Designing a minibinder against a DUF4279 protein

The target is a DUF4279 domain-containing protein from Gammaproteobacteria, or possibly one domain of it. The site is a set of strands and their neighbouring loops, with a mixture of nonpolar, polar and charged side chains.

Target sequence: MNLATLTIRGSKEELEIAKAKIPPLPFRSWSCGDSIIASKTYQDFGCVYEIADTDTPIGLTISIEKFLNQLKEQSVNFNKSGLSAELSLGIGVGDDVQFIASLQFSLNTLELLLNCGISIEYSAYPVGEE

Starting sequence of the 64-residue minibinder: SERRYLIARVRDYFPGLTTQEIVNYVREQAKKRLEDAGIEVDEDSLPRAFLSILKEILRNGSLN

Predicted complex (target, then binder):
């Protein structure tokens, strides 16, 4: 119930250079003009990496730091490449398994995010019973 | 519920769609699936078909 994805968007040339440095394959890639749904198309190039899908918030932050260290080891810097990069966190809250979720990002993780040029979007979703 | 979480996952994996666009698309696909199968669309069948389609989208990495 804890998902982390990285979405990278920008020019075709810079995106392909970055993808070649990132060890795992992206979950999805698109090109400008690709269909999203029947009547809507992408206006840019991009890809999405699945960083982790974990049972616990602590497991999520561990997986995030591991992925960010891989980016650092490969000298990936999205700011230098003119790419936008967003870490999206999807957190389920309000049920018997995870009534609340506490995410603690170390100073090291925050430094890795800043130096790679990655912004964060947090989304907390009520998963309690209807 | 699992439904809200799966919608959020689709939103993350298919940037460029709003939550409302995802819900509307999946609802229409669920109705079509039920009608094609000759199953009456009601308060039991529609939520189950909706959830099934969300899971397929995430498994296949495609909205088609």
């Amino acid at each position: 119930m804890n998902l982390a994805t990285l979405t990278i968007r920008g020019s075709k040339e810079e995106l392909e250079i970055a993808k070649a440095k990132i060890p795992p394959l992206p979950f999805r890639s698109w090109s400008c003009g690709d269909s999203i749904i029947a009547s809507k198309t992408y206006q840019d190039f991009g890809c999405v990496y699945e960083i982790a899908d974990t049972d616990t918030p602590i497991g999520l932050t561990i997986s995030i730091e591991k992925f960010l260290n891989q980016l650092k080891e490969q000298s990936v810097n999205f700011n230098k490449s003119g790419l936008s990069a967003e870490l999206s966190l999807g957190i389920g809250v309000g049920d018997d398994v995870q009534f609340i979720a506490s995410l603690q990002f170390s100073l090291n993780t925050l430094e890795l995010l800043l130096n790679c040029g990655i912004s964060i979007e947090y989304s907390a979703y009520p998963v309690g019973e209807e | 519920s699992e439904r809200r979480y799966l919608i959020a996952r689709v939103r993350d994996y298919f940037p460029g769609l709003t939550t409302q666009e995802i819900v509307n698309y999946v609802r229409e696909q669920a109705k079509k699936r039920l009608e094609d199968a000759g199953i009456e669309v009601d308060e039991d069948s529609l939520p189950r078909a909706f959830l099934s389609i969300l899971k397929e989208i995430l498994r296949n990495g495609s909205l088609n």

Every structure and outcome here comes from computer prediction, not from an assay. Each mutant is made from the best design so far and compared with it.

What happens with S1K/R9N/Y25I? The binder's S1 hydrogen bonds to target V127, G128 and E130, its R9 in the first helix meets target L3 and forms a salt bridge with D53, and its Y25 in the second helix rests on target I37. The mutant is predicted to be harmful. It cannot be placed reliably on the target, so the contacts cannot show which replacement is responsible.

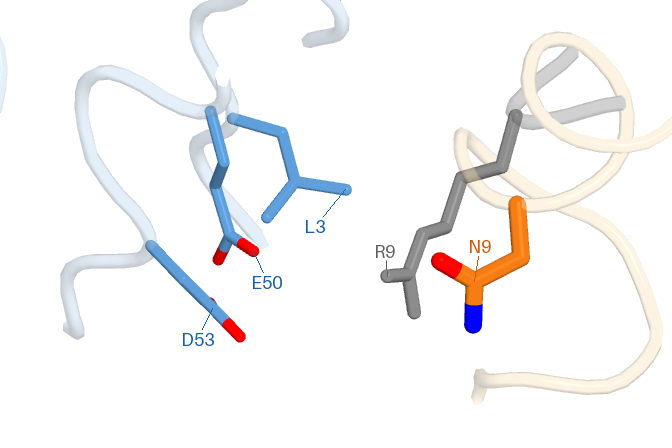
R9N beside target L3, E50 and D53, with the old side chain gray, the new one orange and target residues blue. Each close-up shows one of several predicted models, with close polar atoms joined by dashes; the text follows the consensus of the predictions, so the two can differ.

What about S1A alone, where the binder's first residue hydrogen bonds to the target's tail? This is predicted to be harmless, with no gain, and the starting design stays. Alanine keeps only a contact with target V127, which suggests that those hydrogen bonds contribute little.

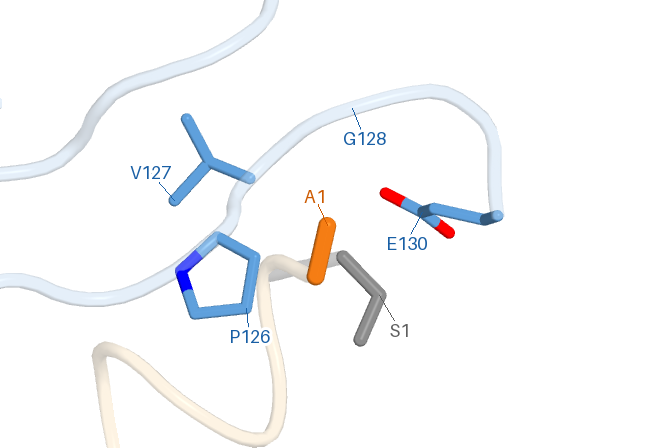
S1A near target P126, V127, G128 and E130.

How does R9K fare, exchanging one positive side chain for another against target L3 and D53? It is predicted to be helpful and becomes the best design so far. Lysine keeps both interactions, while binder Y5 gains target L3 and D53 and binder F14 gains target F27. Binder Y13 loses target L3 and a hydrogen bond to R28. The smaller charged group may let its neighbours settle more favorably.

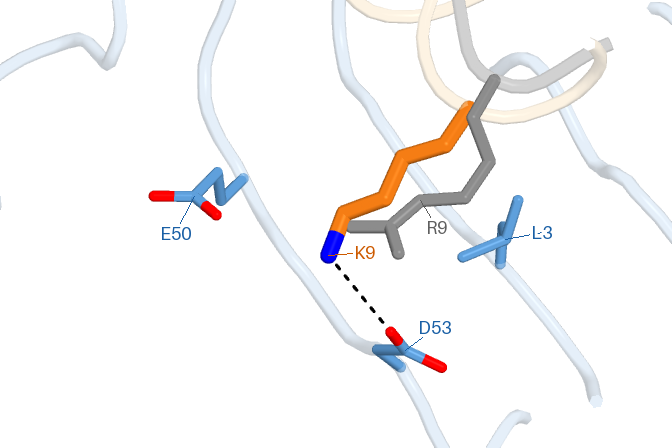
R9K with target L3, E50 and D53.

What does Y13L do, given that this first-helix tyrosine lies against target T5, F27 and E50 and hydrogen bonds to E50? The replacement is predicted to be tolerated, but brings no advantage and is not kept. Leucine covers the same residues without the hydrogen bond, and binder K9 gains a salt bridge to target E50. Filling this spot seems to matter more than supplying a hydroxyl.

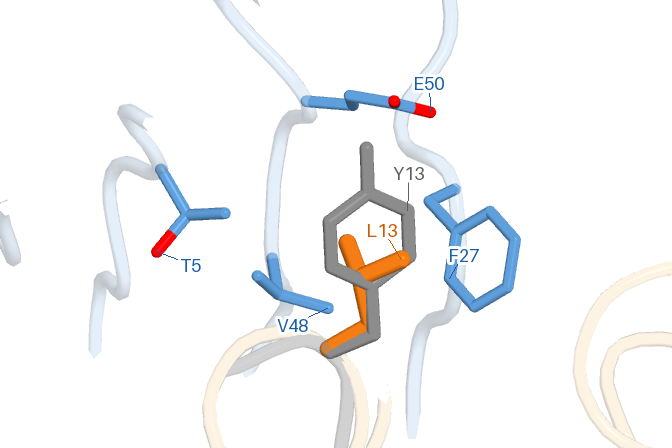
Y13L among target T5, F27, V48 and E50.

And if that leucine comes as part of R4Y/D12Q/Y13L? In the same helix, binder R4 contacts target P126 and E130, while binder D12 hydrogen bonds to target S88 and sits near the similarly charged E121. The combination is predicted to be advantageous, and all three replacements are carried forward. Y4 leans on target P126, and L13 behaves as before. Q12 reaches target L3, T5 and S88, hydrogen bonding to T5 and the backbone of S88 and G90. A longer, neutral amide plausibly adds bonds while relieving repulsion, though its effect is not isolated.

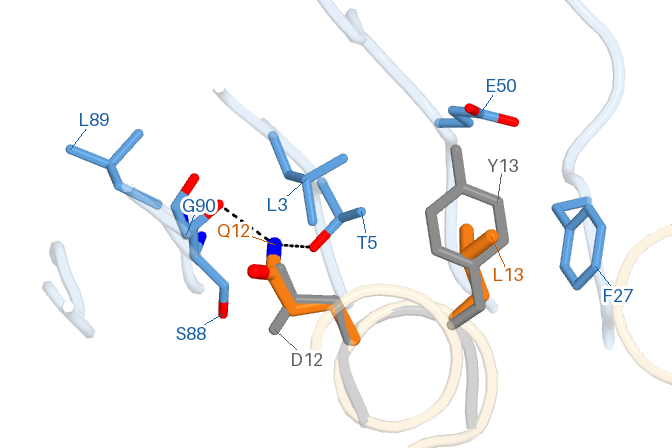
D12Q and Y13L with target L3, T5, F27, E50, S88 and G90.

What follows from P15V/G16N/E21Q? In the loop after the first helix, binder P15 sits against target T7, W30 and V48, and the backbones of P15 and G16 bond to target Y42 and K40, respectively. Binder E21, in the second helix, forms a salt bridge with that K40. The mutant is predicted to be very damaging. V15 loses target V48 and Y42 and the salt bridge disappears, although N16 picks up target R9 and Y42. Proline and glycine may set the loop's shape, but the lost charge could also matter.

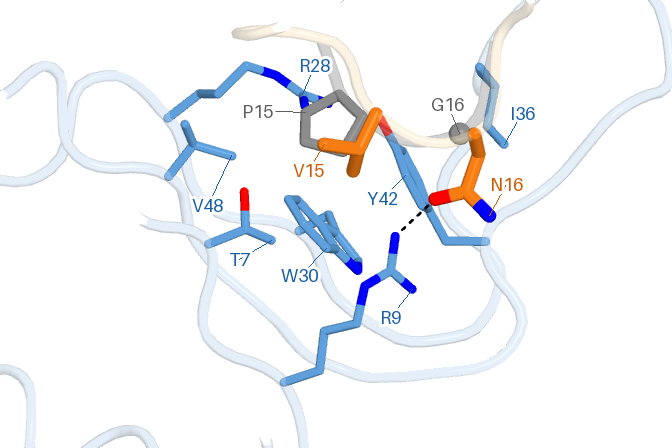
P15V and G16N near target T7, R9, W30, Y42 and V48.

How about S1I/Y5S/K9E? Binder S1 now only grazes the target's tail, binder Y5 contacts target M1, L3, D53 and Y125, and binder K9 pairs with target E50 and D53. These replacements are predicted to be severely harmful, and no dependable arrangement of the complex emerges. A glutamate facing acidic residues is a likely cause, as is the missing aromatic ring.

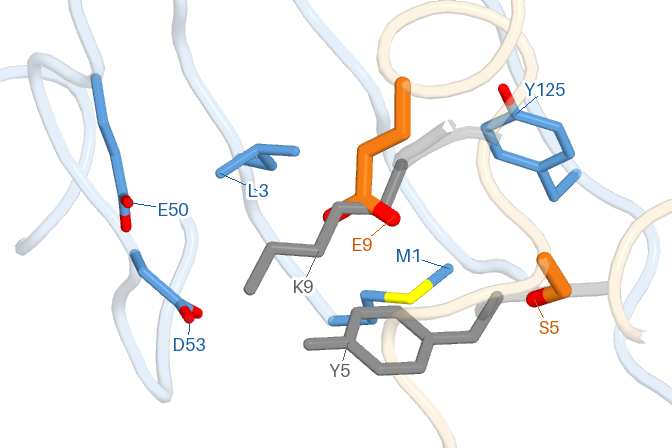
Y5S and K9E with target M1, L3, E50, D53 and Y125.

What does L13E do where the binder's leucine covers target T5, F27 and E50? This single replacement is predicted to be highly damaging. E13 keeps target F27 and gains a backbone hydrogen bond to R28, but leaves T5 and E50, and binder Q12 loses its bonds to target T5 and G90. A partly buried negative charge next to target E50 is probably costly.

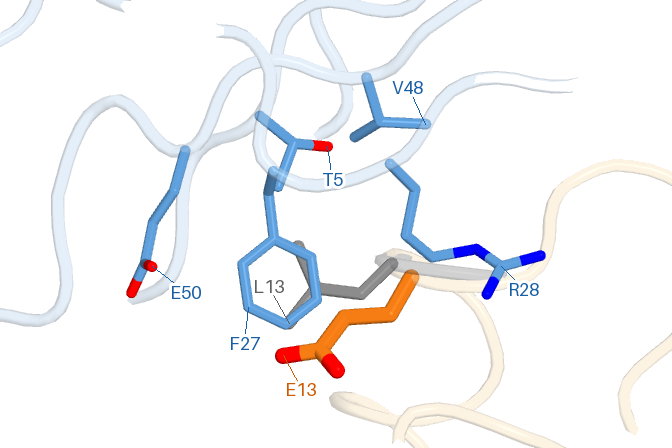
L13E among target T5, F27, R28, V48 and E50.

What is the effect of F14L, at a binder loop residue lying against target F27 and R28? It is predicted to be harmless, and the best design so far is unchanged. Leucine touches the same residues while contacts elsewhere are both gained and lost, so the ring appears dispensable.

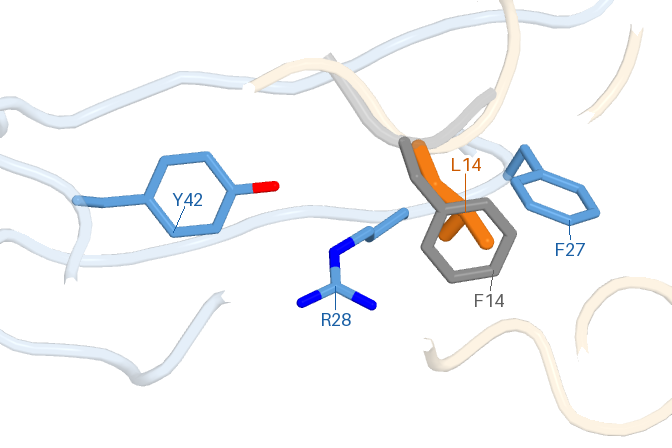
F14L beside target F27, R28 and Y42.

And R3K, where an arginine early in the binder's first helix forms a salt bridge with target E130? The prediction is that it is tolerated without benefit, so R3 stays. Lysine finds no lasting partner, suggesting that this bridge to the end of the target is worth little.

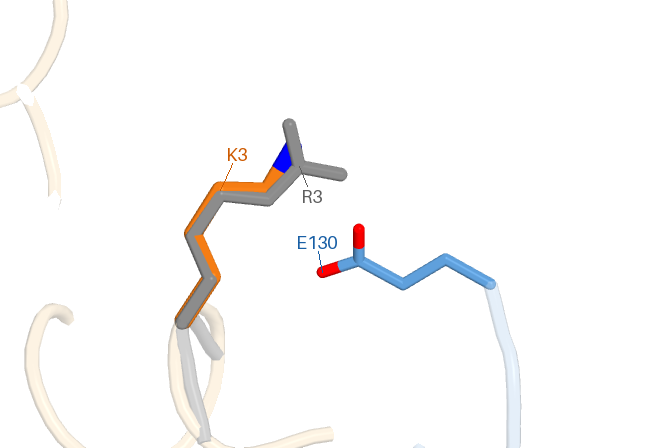
R3K with target E130.

What comes of K9F, at the binder lysine that touches target L3 and pairs with E50 and D53? It is predicted to be harmful. The ring contacts target M1, L3 and D53, but the salt bridges vanish and binder Y5 loses target L3 and D53. Nonpolar contact apparently cannot stand in for a positive charge at this acidic patch.

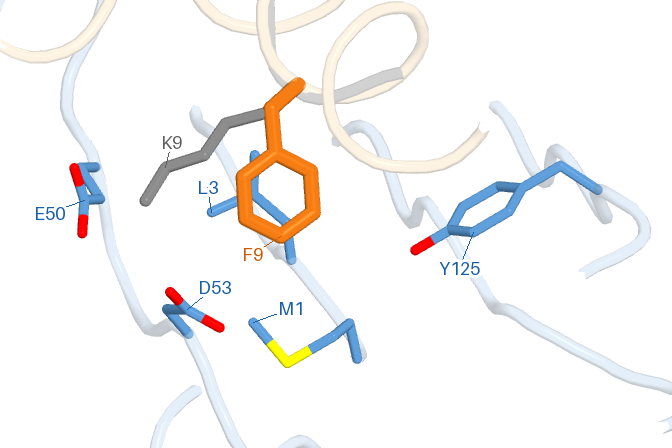
K9F near target M1, L3, E50, D53 and Y125.

How does Y25F turn out, where the binder's second helix rests on target I37? Removing the hydroxyl is predicted to be harmless, though no improvement, and tyrosine is retained. Phenylalanine meets the same isoleucine, so the ring probably provides the contact.

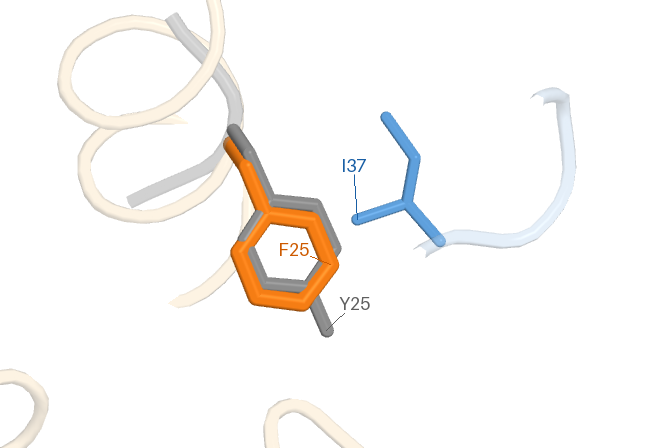
Y25F beside target I37.

What would you expect of A8V/Q12Y/L58W? Binder A8 sits against target Y125, binder Q12 bonds to target T5, S88 and G90, and binder L58 in the third helix just brushes target F27. The mutant is predicted to be very harmful. V8 makes only faint contact, Y12 bonds instead to target L89 and S123, and W58 reaches target F27 and E50. Meanwhile binder K9 loses its bridge to target E50, and binder L13 loses target T5. The added bulk may displace the first helix, but no single replacement can be blamed.

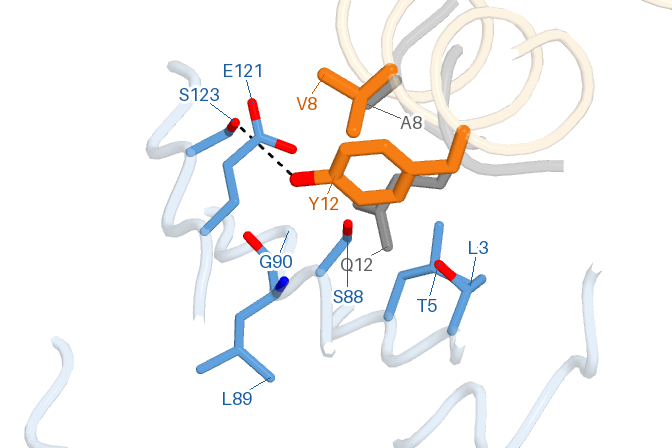
Q12Y and A8V with target L3, T5, S88, L89, G90 and S123.

What about L13N/F14M/G61Q? Binder L13 covers target T5, F27 and E50, and binder F14 lies on target F27 and R28, which G61 in the binder's third helix only skims. Together they are predicted to be severely damaging. Q61 now rests on target F27 and R28, but M14 moves to target I36 and N13 leaves target T5 and E50. The resemblance to L13E makes the polar residue at position 13 a likely contributor.

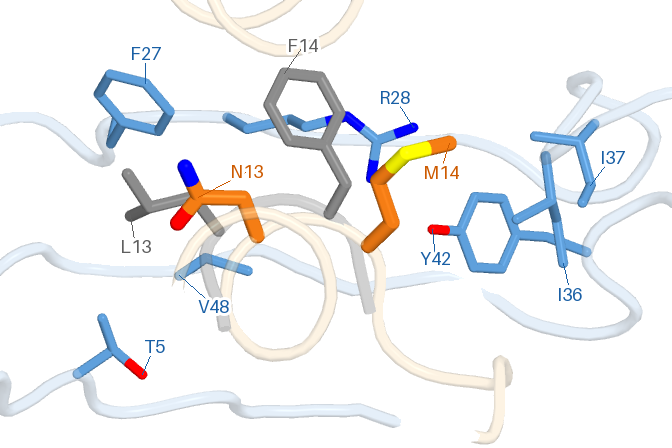
L13N and F14M near target T5, F27, R28 and I36.

Where does S1H/L13W/L17K lead? Binder S1 is loosely beside the target's tail, binder L13 fills the spot by target T5, F27 and E50, and L17 in the binder's loop touches target I36 and I37. This mutant is predicted to be strongly harmful. H1 makes a backbone hydrogen bond to target E130 and K17 stays on the isoleucines, while W13 keeps target F27 but loses T5 and E50. Tryptophan may be too large there, and a charge may suit the isoleucines poorly.

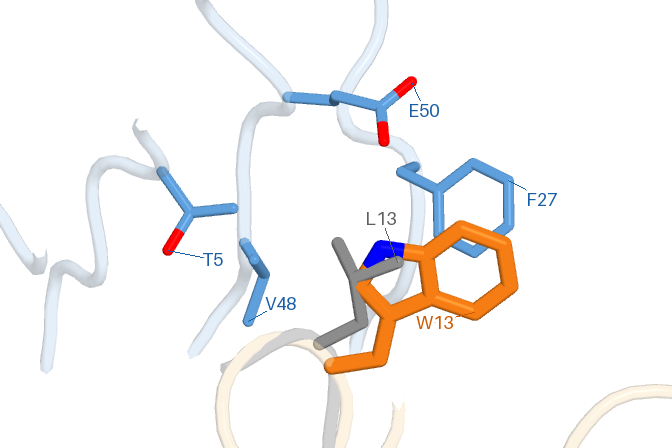
L13W among target T5, F27, V48 and E50.

What happens with F14L/G61A/L63E? Binder F14 contacts target F27 and R28, binder G61 hardly reaches them, and L63 in the binder's tail lies on target I36. The mutant is predicted to be advantageous and becomes the best design so far. L14 keeps target R28, while A61 settles on target F27 and R28 with a backbone hydrogen bond to the latter. E63 pairs backbone to backbone with target F27 and hydrogen bonds to S29. Binder Q12 trades target T5 for new bonds to L3 and S88. Since F14L alone changes little, the gain plausibly comes from the tail lying along this target strand, though the shares of G61A and L63E cannot be separated.

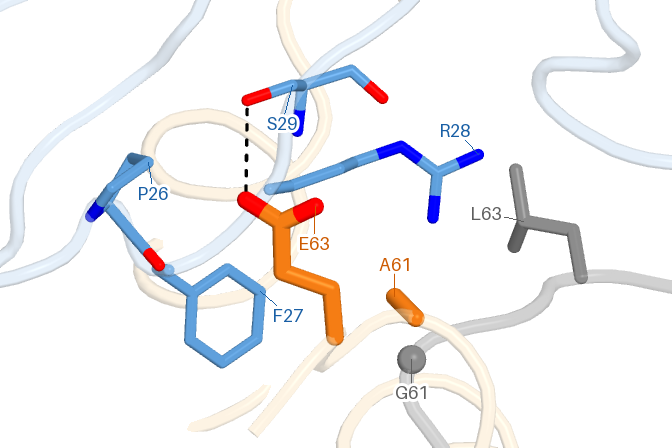
L63E and G61A beside target P26, F27, R28 and S29, with the old binder laid onto the new pose.

The best design overall carries R4Y/R9K/D12Q/Y13L/F14L/G61A/L63E. It is predicted to be far better than the start, and its interface is modelled with confidence.

Final sequence: SERYYLIAKVRQLLPGLTTQEIVNYVREQAKKRLEDAGIEVDEDSLPRAFLSILKEILRNASEN

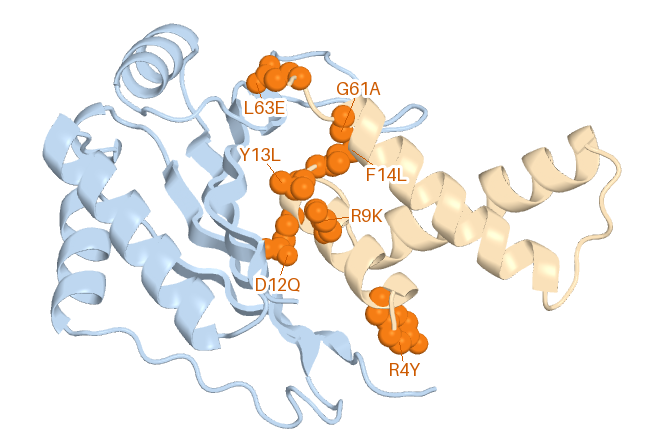
The whole final complex, with the target pale blue, the binder pale orange and side chains that differ from the start as orange spheres.

So what does this target want? In the binder's first helix, the predictions favor a positive charge at position 9, with lysine preferred to arginine, facing target D53 and E50. They favor leucine or tyrosine at 13, spanning target T5, F27 and E50. Glutamine at 12, bonding to the target's strand backbone, and tyrosine at 4 are supported as part of a combination, as are alanine at 61 and glutamate at 63 along target F27 to S29.

The favored designs also retain the binder's aromatic Y5, small A8, loop residues P15 and G16, nonpolar L17 and acidic E21, although none is tested alone. Binder positions 1, 3, 14 and 25 accept modest replacements. The predictions argue against phenylalanine at 9 and a negative charge at 13. Less directly, they disfavor other losses of positive charge at 9, asparagine or tryptophan at 13, and extra bulk at 8, 12 and 58 together.